Designing a minibinder against a VapC family toxin

A tryptophan on one of the target's helices was the most distinctive residue of this binding site, offering a broad aromatic face among smaller nonpolar side chains and several charged ones. The target was a VapC family toxin from a type II toxin-antitoxin system of Bacteroidota, possibly a single domain of the full protein.

Target sequence: MDVLLDTHTVIWFLNGDSQLSKTARATIEDSQNTKWVSVASIWEIAVKVSLQKLEFAHPLSQLEQLMQQNGFLLLDVSLPHALQVATIPFHHRDPFDRLLISQAMCENMALLSRDGNFGAYEVEVIW

Starting binder, 93 residues: QKPKKLSTLELNVDNYPADEEVAAAVLKEIQAMAKKMKSSAVLKSISFDPKRPGYLVLTFEYDDDDDGEEEIYFAAFLVLVVVRELRRRRRRQ

The two are predicted to dock like this:
Amino acid sequence: MDVLLDTHTVIWFLNGDSQLSKTARATIEDSQNTKWVSVASIWEIAVKVSLQKLEFAHPLSQLEQLMQQNGFLLLDVSLPHALQVATIPFHHRDPFDRLLISQAMCENMALLSRDGNFGAYEVEVIW
Amino acid sequence: QKPKKLSTLELNVDNYPADEEVAAAVLKEIQAMAKKMKSSAVLKSISFDPKRPGYLVLTFEYDDDDDGEEEIYFAAFLVLVVVRELRRRRRRQ
Repeated sequence: MDVLLDTHTVIWFLNGDSQLSKTARATIEDSQNTKWVSVASIWEIAVKVSLQKLEFAHPLSQLEQLMQQNGFLLLDVSLPHALQVATIPFHHRDPFDRLLISQAMCENMALLSRDGNFGAYEVEVIW
Repeated sequence: QKPKKLSTLELNVDNYPADEEVAAAVLKEIQAMAKKMKSSAVLKSISFDPKRPGYLVLTFEYDDDDDGEEEIYFAAFLVLVVVRELRRRRRRQ
């Protein structure tokens, strides 16, 4: 199945953080799943690390290598993905999360996220 | 009530406006997208920096809280998506 990791899930997995659930870790480590990380999540991580608002266990220069080592595919952001954010219901204020929901809907991906508010959208949420 | 704040962001869009007509079209498309998004971060002005080729200067009004700041970073990301799409369309012509 195609699974889109939300930004926190990417961070927790790459940091080895215990906040990652057993189900989420098993989903990421299952070779039968295709694991996607949005360019938007990469941008969010880079910006927040540079502003010292996010603890990340690795140099940002290693992020591409870490993604390759873990079999993560990079999901690009298209203009349709971005514009759809304006049309989805406003159940969640975080704009990056709303973009991830839009991408998951557009691409028919399940979303790997601890955030229960994503269940309000027509997206399969795994945790 | 959350207080409002103004911030000016400078984005390097990499020598993009080599042509005044293209530059004007890019600004118009970015402004149109900002209107559609209806974000809590309101785009007050946008221009290319006359002193630094390839730099956009954006001024936002936003809620002075963590969510307001995140809207600005998201808005900056969307500007880059627009710029990339417009470059892609030009290469096809």

All structures and changes in binding described here were computed, and none was measured in a laboratory.

The binder began with its second helix lying across the target's tryptophan, W43, and the neighboring surface, while its first helix reached target L83 and V85. Each mutant was built from the current lead, initially the starting binder, and compared with it. Replacements always refer to binder residues.

The first mutant combined N15G, in a loop with no lasting target contact, and E71Y, at a glutamate resting against target P95. Predicted binding was weaker, and the binder could not be placed reliably. A bulky ring may have fitted poorly near the proline, or glycine may have loosened the loop.

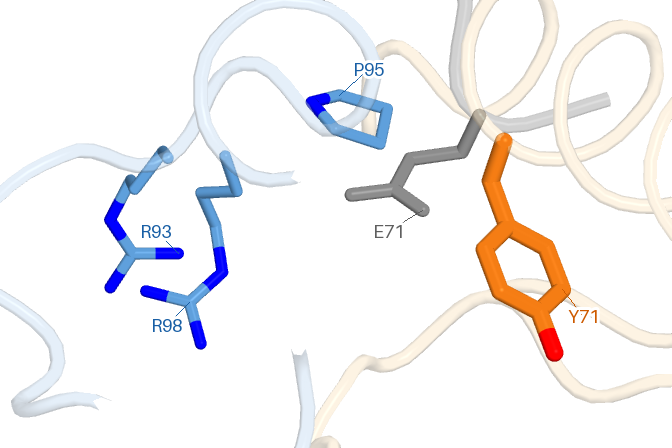
E71Y near target R93, P95 and R98, with the old side chain gray, the new one orange and target residues blue. Here and below, any dashes link polar atoms that lie close in one sampled model; the text counts only contacts that most of the models share.

Next came M33L, where methionine lay against target L83, and L80K, where leucine lay against target W43. The modelled interaction got much stronger, and this mutant became the current lead. Both new residues kept the same partners, so the contacts did not explain the gain. Leucine is less flexible than methionine and may have fitted at lower cost, while lysine can lay its hydrocarbon stem along a tryptophan ring.

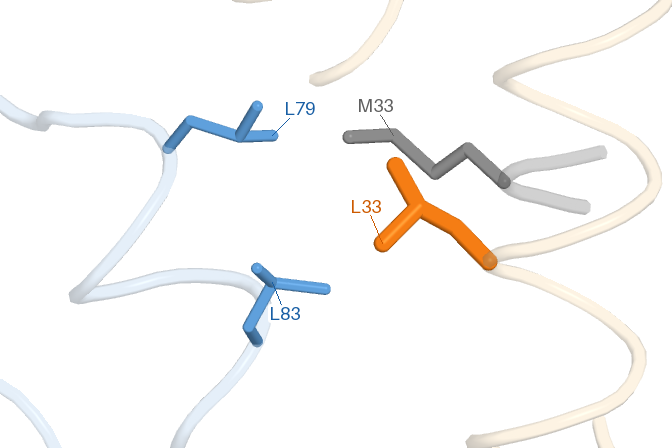
M33L beside target L79 and L83.

N12D changed a strand residue with no persistent target contact, and K80L returned leucine to the position against target W43. Computed binding went down. Leucine still touched the tryptophan and aspartate found no partner, leaving the cause unclear.

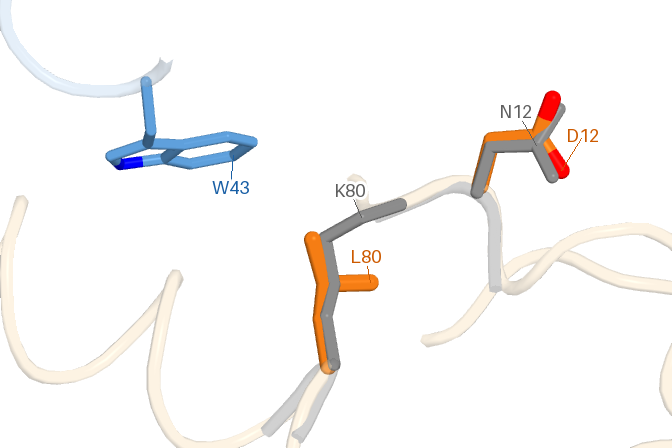
K80L and N12D, shown with target W43.

V81M and R84Q altered neighboring turns of the second helix. Binder V81 had touched target V77, while R84 had formed a salt bridge with target D76 and a hydrogen bond to the V77 backbone. The pair was predicted to be severely damaging, with no dependable binding arrangement. Methionine may have been too long for the space, and neutral glutamine could not supply a salt bridge.

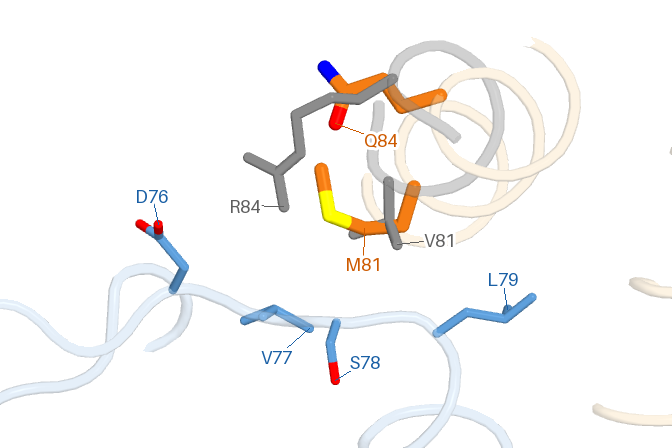
V81M and R84Q near target D76, V77, S78 and L79.

Another mutant carried L11I, Y73L, L78Y and R89E. Binder L11, L78 and R89 had only grazed target W43, A82 and L79, respectively. Y73 had rested on target V47, L51 and F96, with hydrogen bonds to K53 and, through backbone, to W43. The modelled interaction got weaker. L73 kept the nonpolar contacts and reached target K48 but lost both hydrogen bonds, while I11 and E89 had no stable partners. Those losses perhaps outweighed new links from binder Y78 to the target A82 backbone and from binder R88 to target D76.

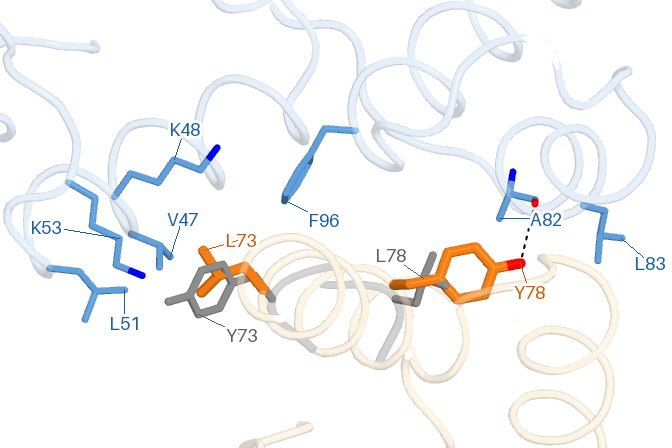
Y73L and L78Y among target V47, K48, L51, K53, A82, L83 and F96.

On the first helix, L33F enlarged the residue against target L83, and K36E reversed the charge of the one against target A86. These replacements were predicted to be tolerated, and the current lead stayed. F33 additionally reached target A82, E36 still touched A86, and binder M37 gained contact with target P95. This edge seemed accommodating, although extra contact brought no predicted benefit.

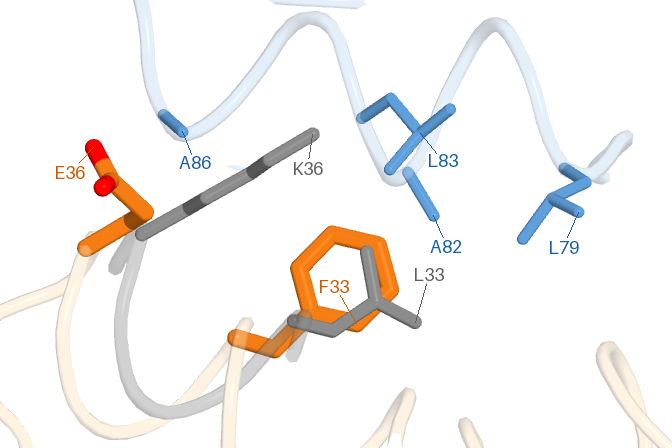
L33F and K36E facing target L79, A82, L83 and A86.

L11N and K80G both concerned target W43, which the leucine had brushed and the lysine had leaned on. Computed binding fell. N11 still brushed the ring, but G80 lost contact. Binder Y73 and A76 settled against the tryptophan, Y73 also reached target K48 but lost its backbone hydrogen bond, and binder E70 left target P95 and F96. Glycine, which has no side chain to cover the ring and favors helices poorly, may have let the helix shift.

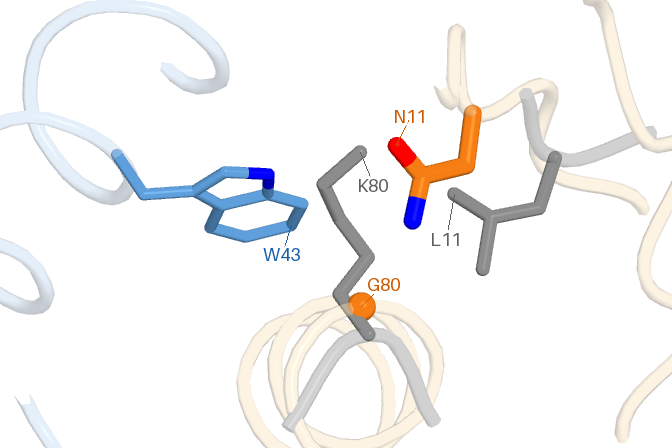
K80G and L11N around target W43.

L11Y, E69D, F74M and F77I were then made together. Binder L11 had skimmed target W43, and E69 had paired with target K53. F74 had sat against target P95, F96 and L99, and F77 against V39, A40, W43, V77 and L99. Predicted binding was far weaker, and no trustworthy complex emerged. Losing both rings from this nonpolar surface was a plausible cause, though the other replacements could have contributed.

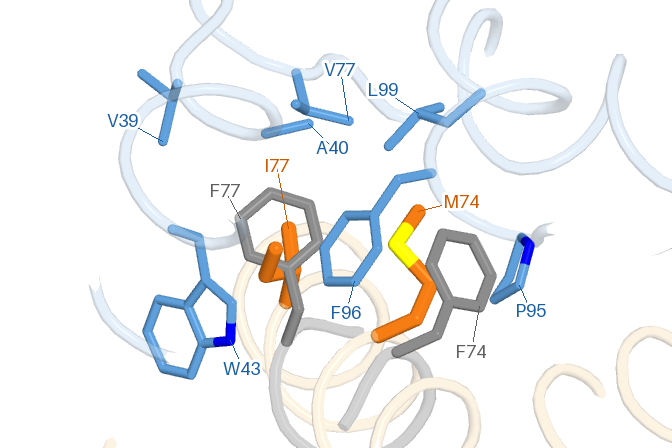
F77I and F74M with target V39, A40, W43, V77, P95, F96 and L99.

L27K, at a first-helix position without regular target contact, was paired with K80L against target W43. Computed binding was essentially unchanged, so the current lead was retained. K27 found no partner, while L80 and binder L11 both rested on the tryptophan. Leucine thus seemed workable at position 80, which cautioned against crediting the earlier gain to lysine alone.

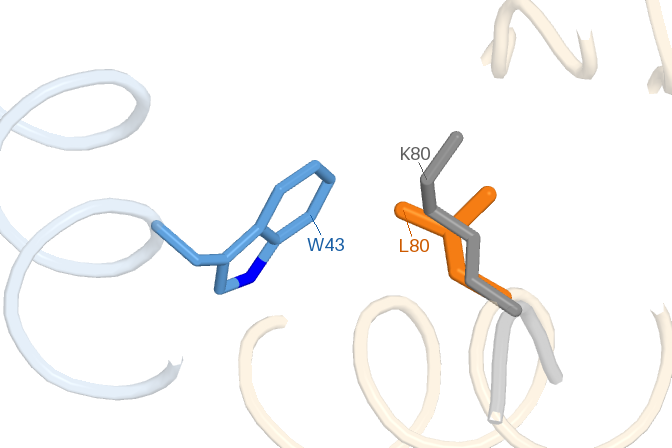
K80L against target W43.

E69R reversed the charge paired with target K53, and F74L removed the ring against target P95, F96 and L99. The modelled interaction weakened sharply, leaving the binder's position uncertain. Arginine could have repelled the lysine, and leucine could have underfilled the nonpolar patch.

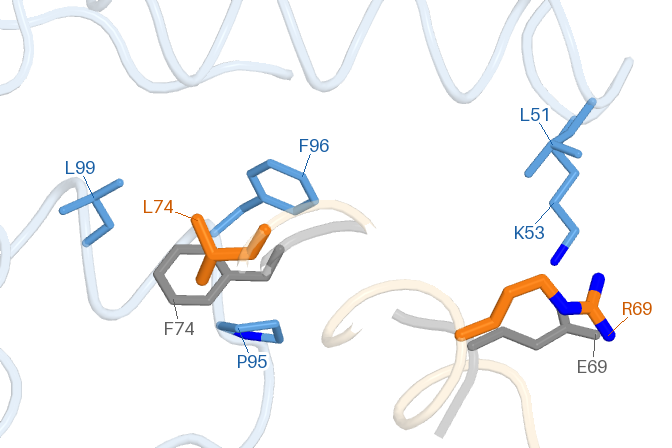
F74L and E69R near target L51, K53, P95, F96 and L99.

E70A was tested with Y73F. Binder E70 had touched target P95 and F96 and formed a salt bridge with K48, but also sat near the like charges of target E44 and D94. The Y73 hydroxyl had bonded to target K53. Predicted binding was weaker. Alanine only skimmed P95 and F96, while F73 kept target W43, V47 and L51 but lost K53 and F96. Any relief from repulsion apparently failed to repay the lost packing and polar bonds.

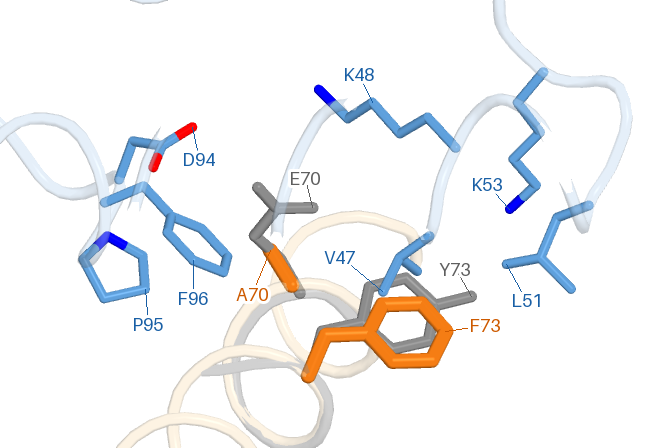
Y73F and E70A among target V47, K48, L51, K53, D94, P95 and F96.

Y73E, F74L, F77H and L78D changed the middle of the second helix, where the aromatic residues had covered the target from V47 and L51 across W43 to F96 and L99, and L78 had grazed target A82. Computed binding dropped steeply, with no reliable placement. Smaller and more polar side chains probably suited this water-avoiding surface poorly.

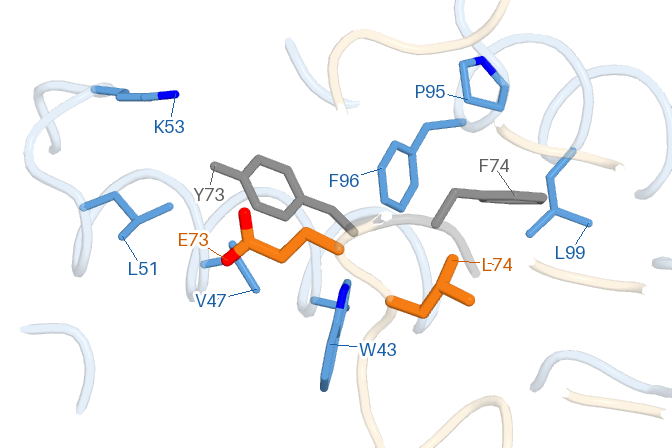
Y73E and F74L laid onto the earlier design's pose, with target W43, V47, L51, K53, P95, F96 and L99.

Y73F and F77Y removed a hydroxyl from the ring bonded to target K53 and added one to the ring nestled among target V39, A40, W43, V77 and L99. This exchange was predicted to be damaging. F73 lost the K53 bond, Y77 lost L99, and binder E70 left target P95 and F96, although binder L11 pressed closer to W43. The nonpolar pocket may have had little use for a hydroxyl, but Y73F shared the suspicion.

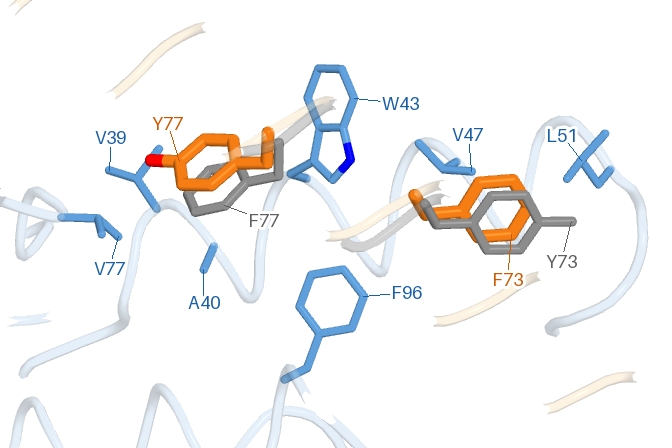
Y73F and F77Y with target V39, A40, W43, V47, L51, V77 and F96.

M37L replaced a methionine touching target A82 and V85, alongside K80L at target W43. Predicted binding was much weaker, and the complex could not be modelled with confidence. Since K80L had been tolerated in one earlier combination and accompanied a smaller loss in another, M37L was the likelier cause. Branched leucine may have lacked methionine's reach and adaptability.

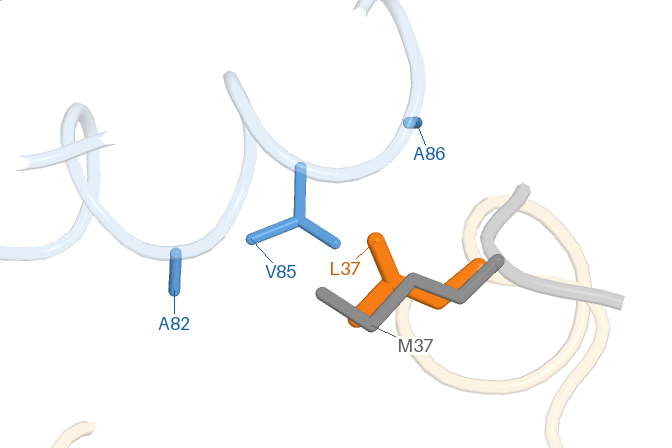
M37L beside target A82, V85 and A86.

S40K changed a loop residue with no sustained target contact, and E85D shortened a side chain that just reached target L79. Computed binding went up, making this the current lead. D85 sat more firmly against L79, and K40 lay along target R93 despite their like charges, while binder Y73 lost target F96. Better packing at the edges may have helped, though neither replacement was tested alone.

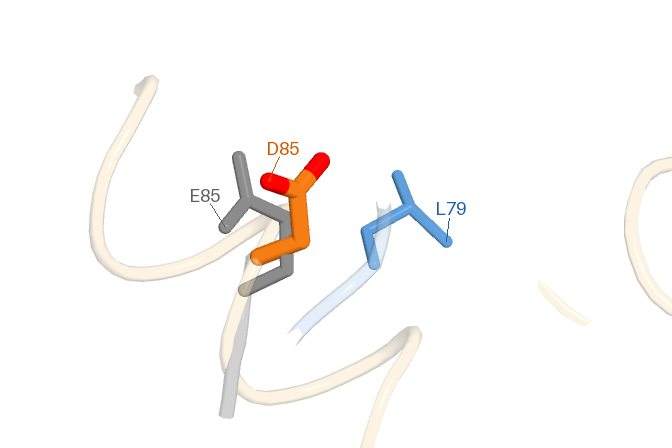
E85D next to target L79.

F74L and F77I substituted aliphatic side chains for the rings against target P95 and F96 and against V39, A40, W43 and V77, with L99 shared between them. The pair was predicted to be highly damaging, and no convincing arrangement remained. Both new residues were nonpolar, suggesting that this surface also needed the size or flat shape of phenylalanine.

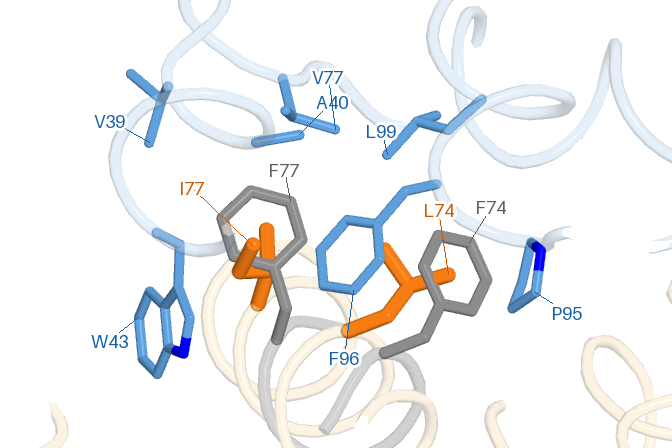
F77I and F74L over target V39, A40, W43, V77, P95, F96 and L99.

Y73L, F77W, V81S and R84L ran along one face of the second helix. Binder Y73 had contacted target W43, V47 and L51, F77 had filled the pocket beside W43, V81 had touched target V77 and S78, and R84 had paired with target D76. The modelled interaction got far weaker, and the binder had no well-defined position. Tryptophan may have crowded the pocket while the other replacements gave up packing and a salt bridge.

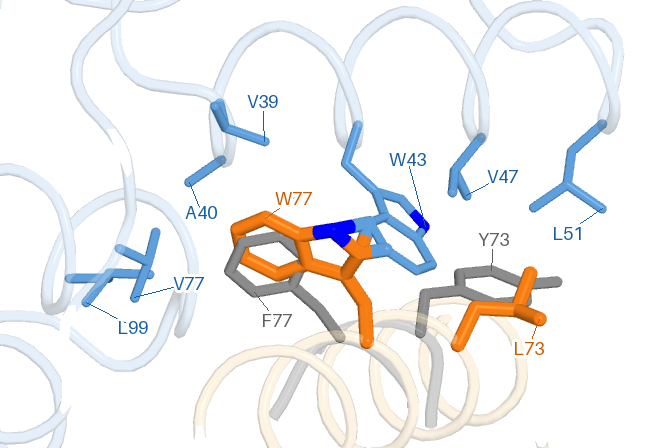
F77W and Y73L with target V39, A40, W43, V47, L51, V77 and L99.

K36A, E70H, A75L and R84K came together. Binder K36 had touched target A86, A75 had no steady partner, and R84 had paired with target D76. E70 had contacted target K48 and F96 while lying near acidic E44 and D94. Predicted binding was stronger, and this mutant became the current lead. H70 lay against target E44, P95 and F96 and formed a hydrogen bond to D94. K84 preserved the salt bridge, A36 only grazed A86, and L75 made no lasting contact. Trading repulsion for a hydrogen bond at position 70 was an appealing explanation, but was not isolated.

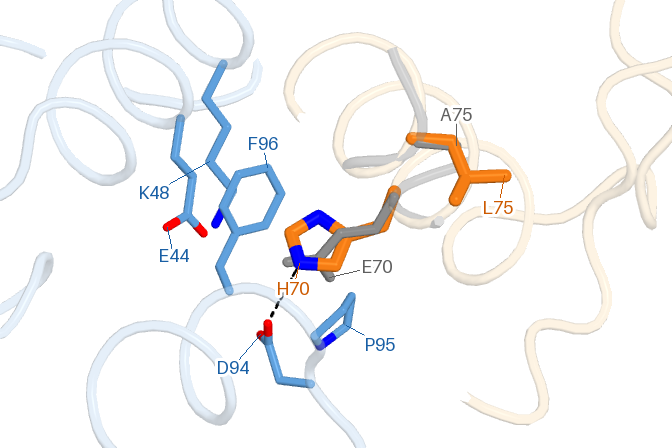
E70H and A75L, shown with target E44, K48, D94, P95 and F96.

P3K changed a loop residue without a stable target partner, and A36K restored lysine where alanine had brushed target A86. Computed binding stayed about level, and the current lead was kept. K36 regained fuller contact with A86, while K3 found none. This suggested that K36A had mattered little to the preceding gain.

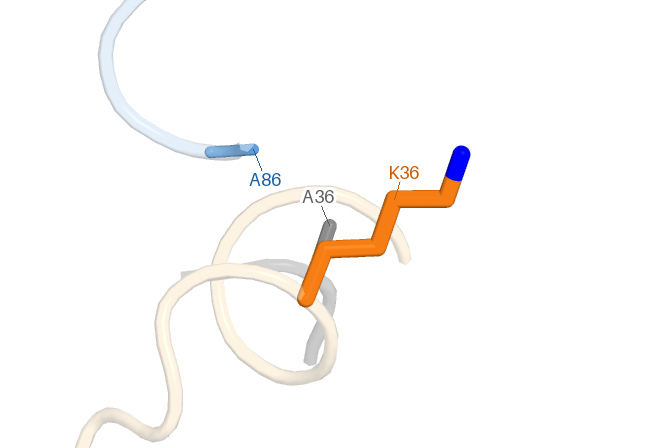
A36K beside target A86.

The best design overall carried M33L, K36A, S40K, E70H, A75L, L80K, R84K and E85D. Its predicted binding was far stronger than the starting binder's, and its interface was modelled with confidence.

Final sequence: QKPKKLSTLELNVDNYPADEEVAAAVLKEIQALAKAMKSKAVLKSISFDPKRPGYLVLTFEYDDDDDGEHEIYFLAFLVKVVVKDLRRRRRRQ

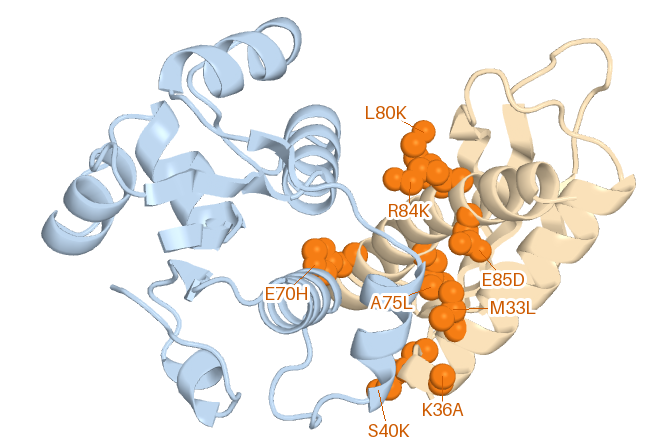
The whole final complex, with the target pale blue, the binder pale orange and side chains that differ from the start as orange spheres.

Taken together, the predictions favored an aromatic core on the binder's second helix: phenylalanine at 77 in the pocket beside target W43, phenylalanine at 74 against target P95, F96 and L99, and tyrosine at 73 over target V47 and L51. Around it they favored lysine or leucine at 80 to cover W43, compact valine at 81 against target V77, and methionine at 37 against target V85. Position 33 accepted leucine or phenylalanine beside target L83, and position 36 was permissive.

At the rim, the predictions favored an acid at binder position 69 for target K53, a base at 84 for target D76, and histidine at 70 beside target E44 and D94, with lysine at 40 and aspartate at 85 as a pair. Because replacements came in groups, these individual preferences remained inferences. The predictions argued against shrinking the core rings or making them more polar, placing glycine over the target's tryptophan, and neutralizing or reversing the charges paired with target D76 and K53.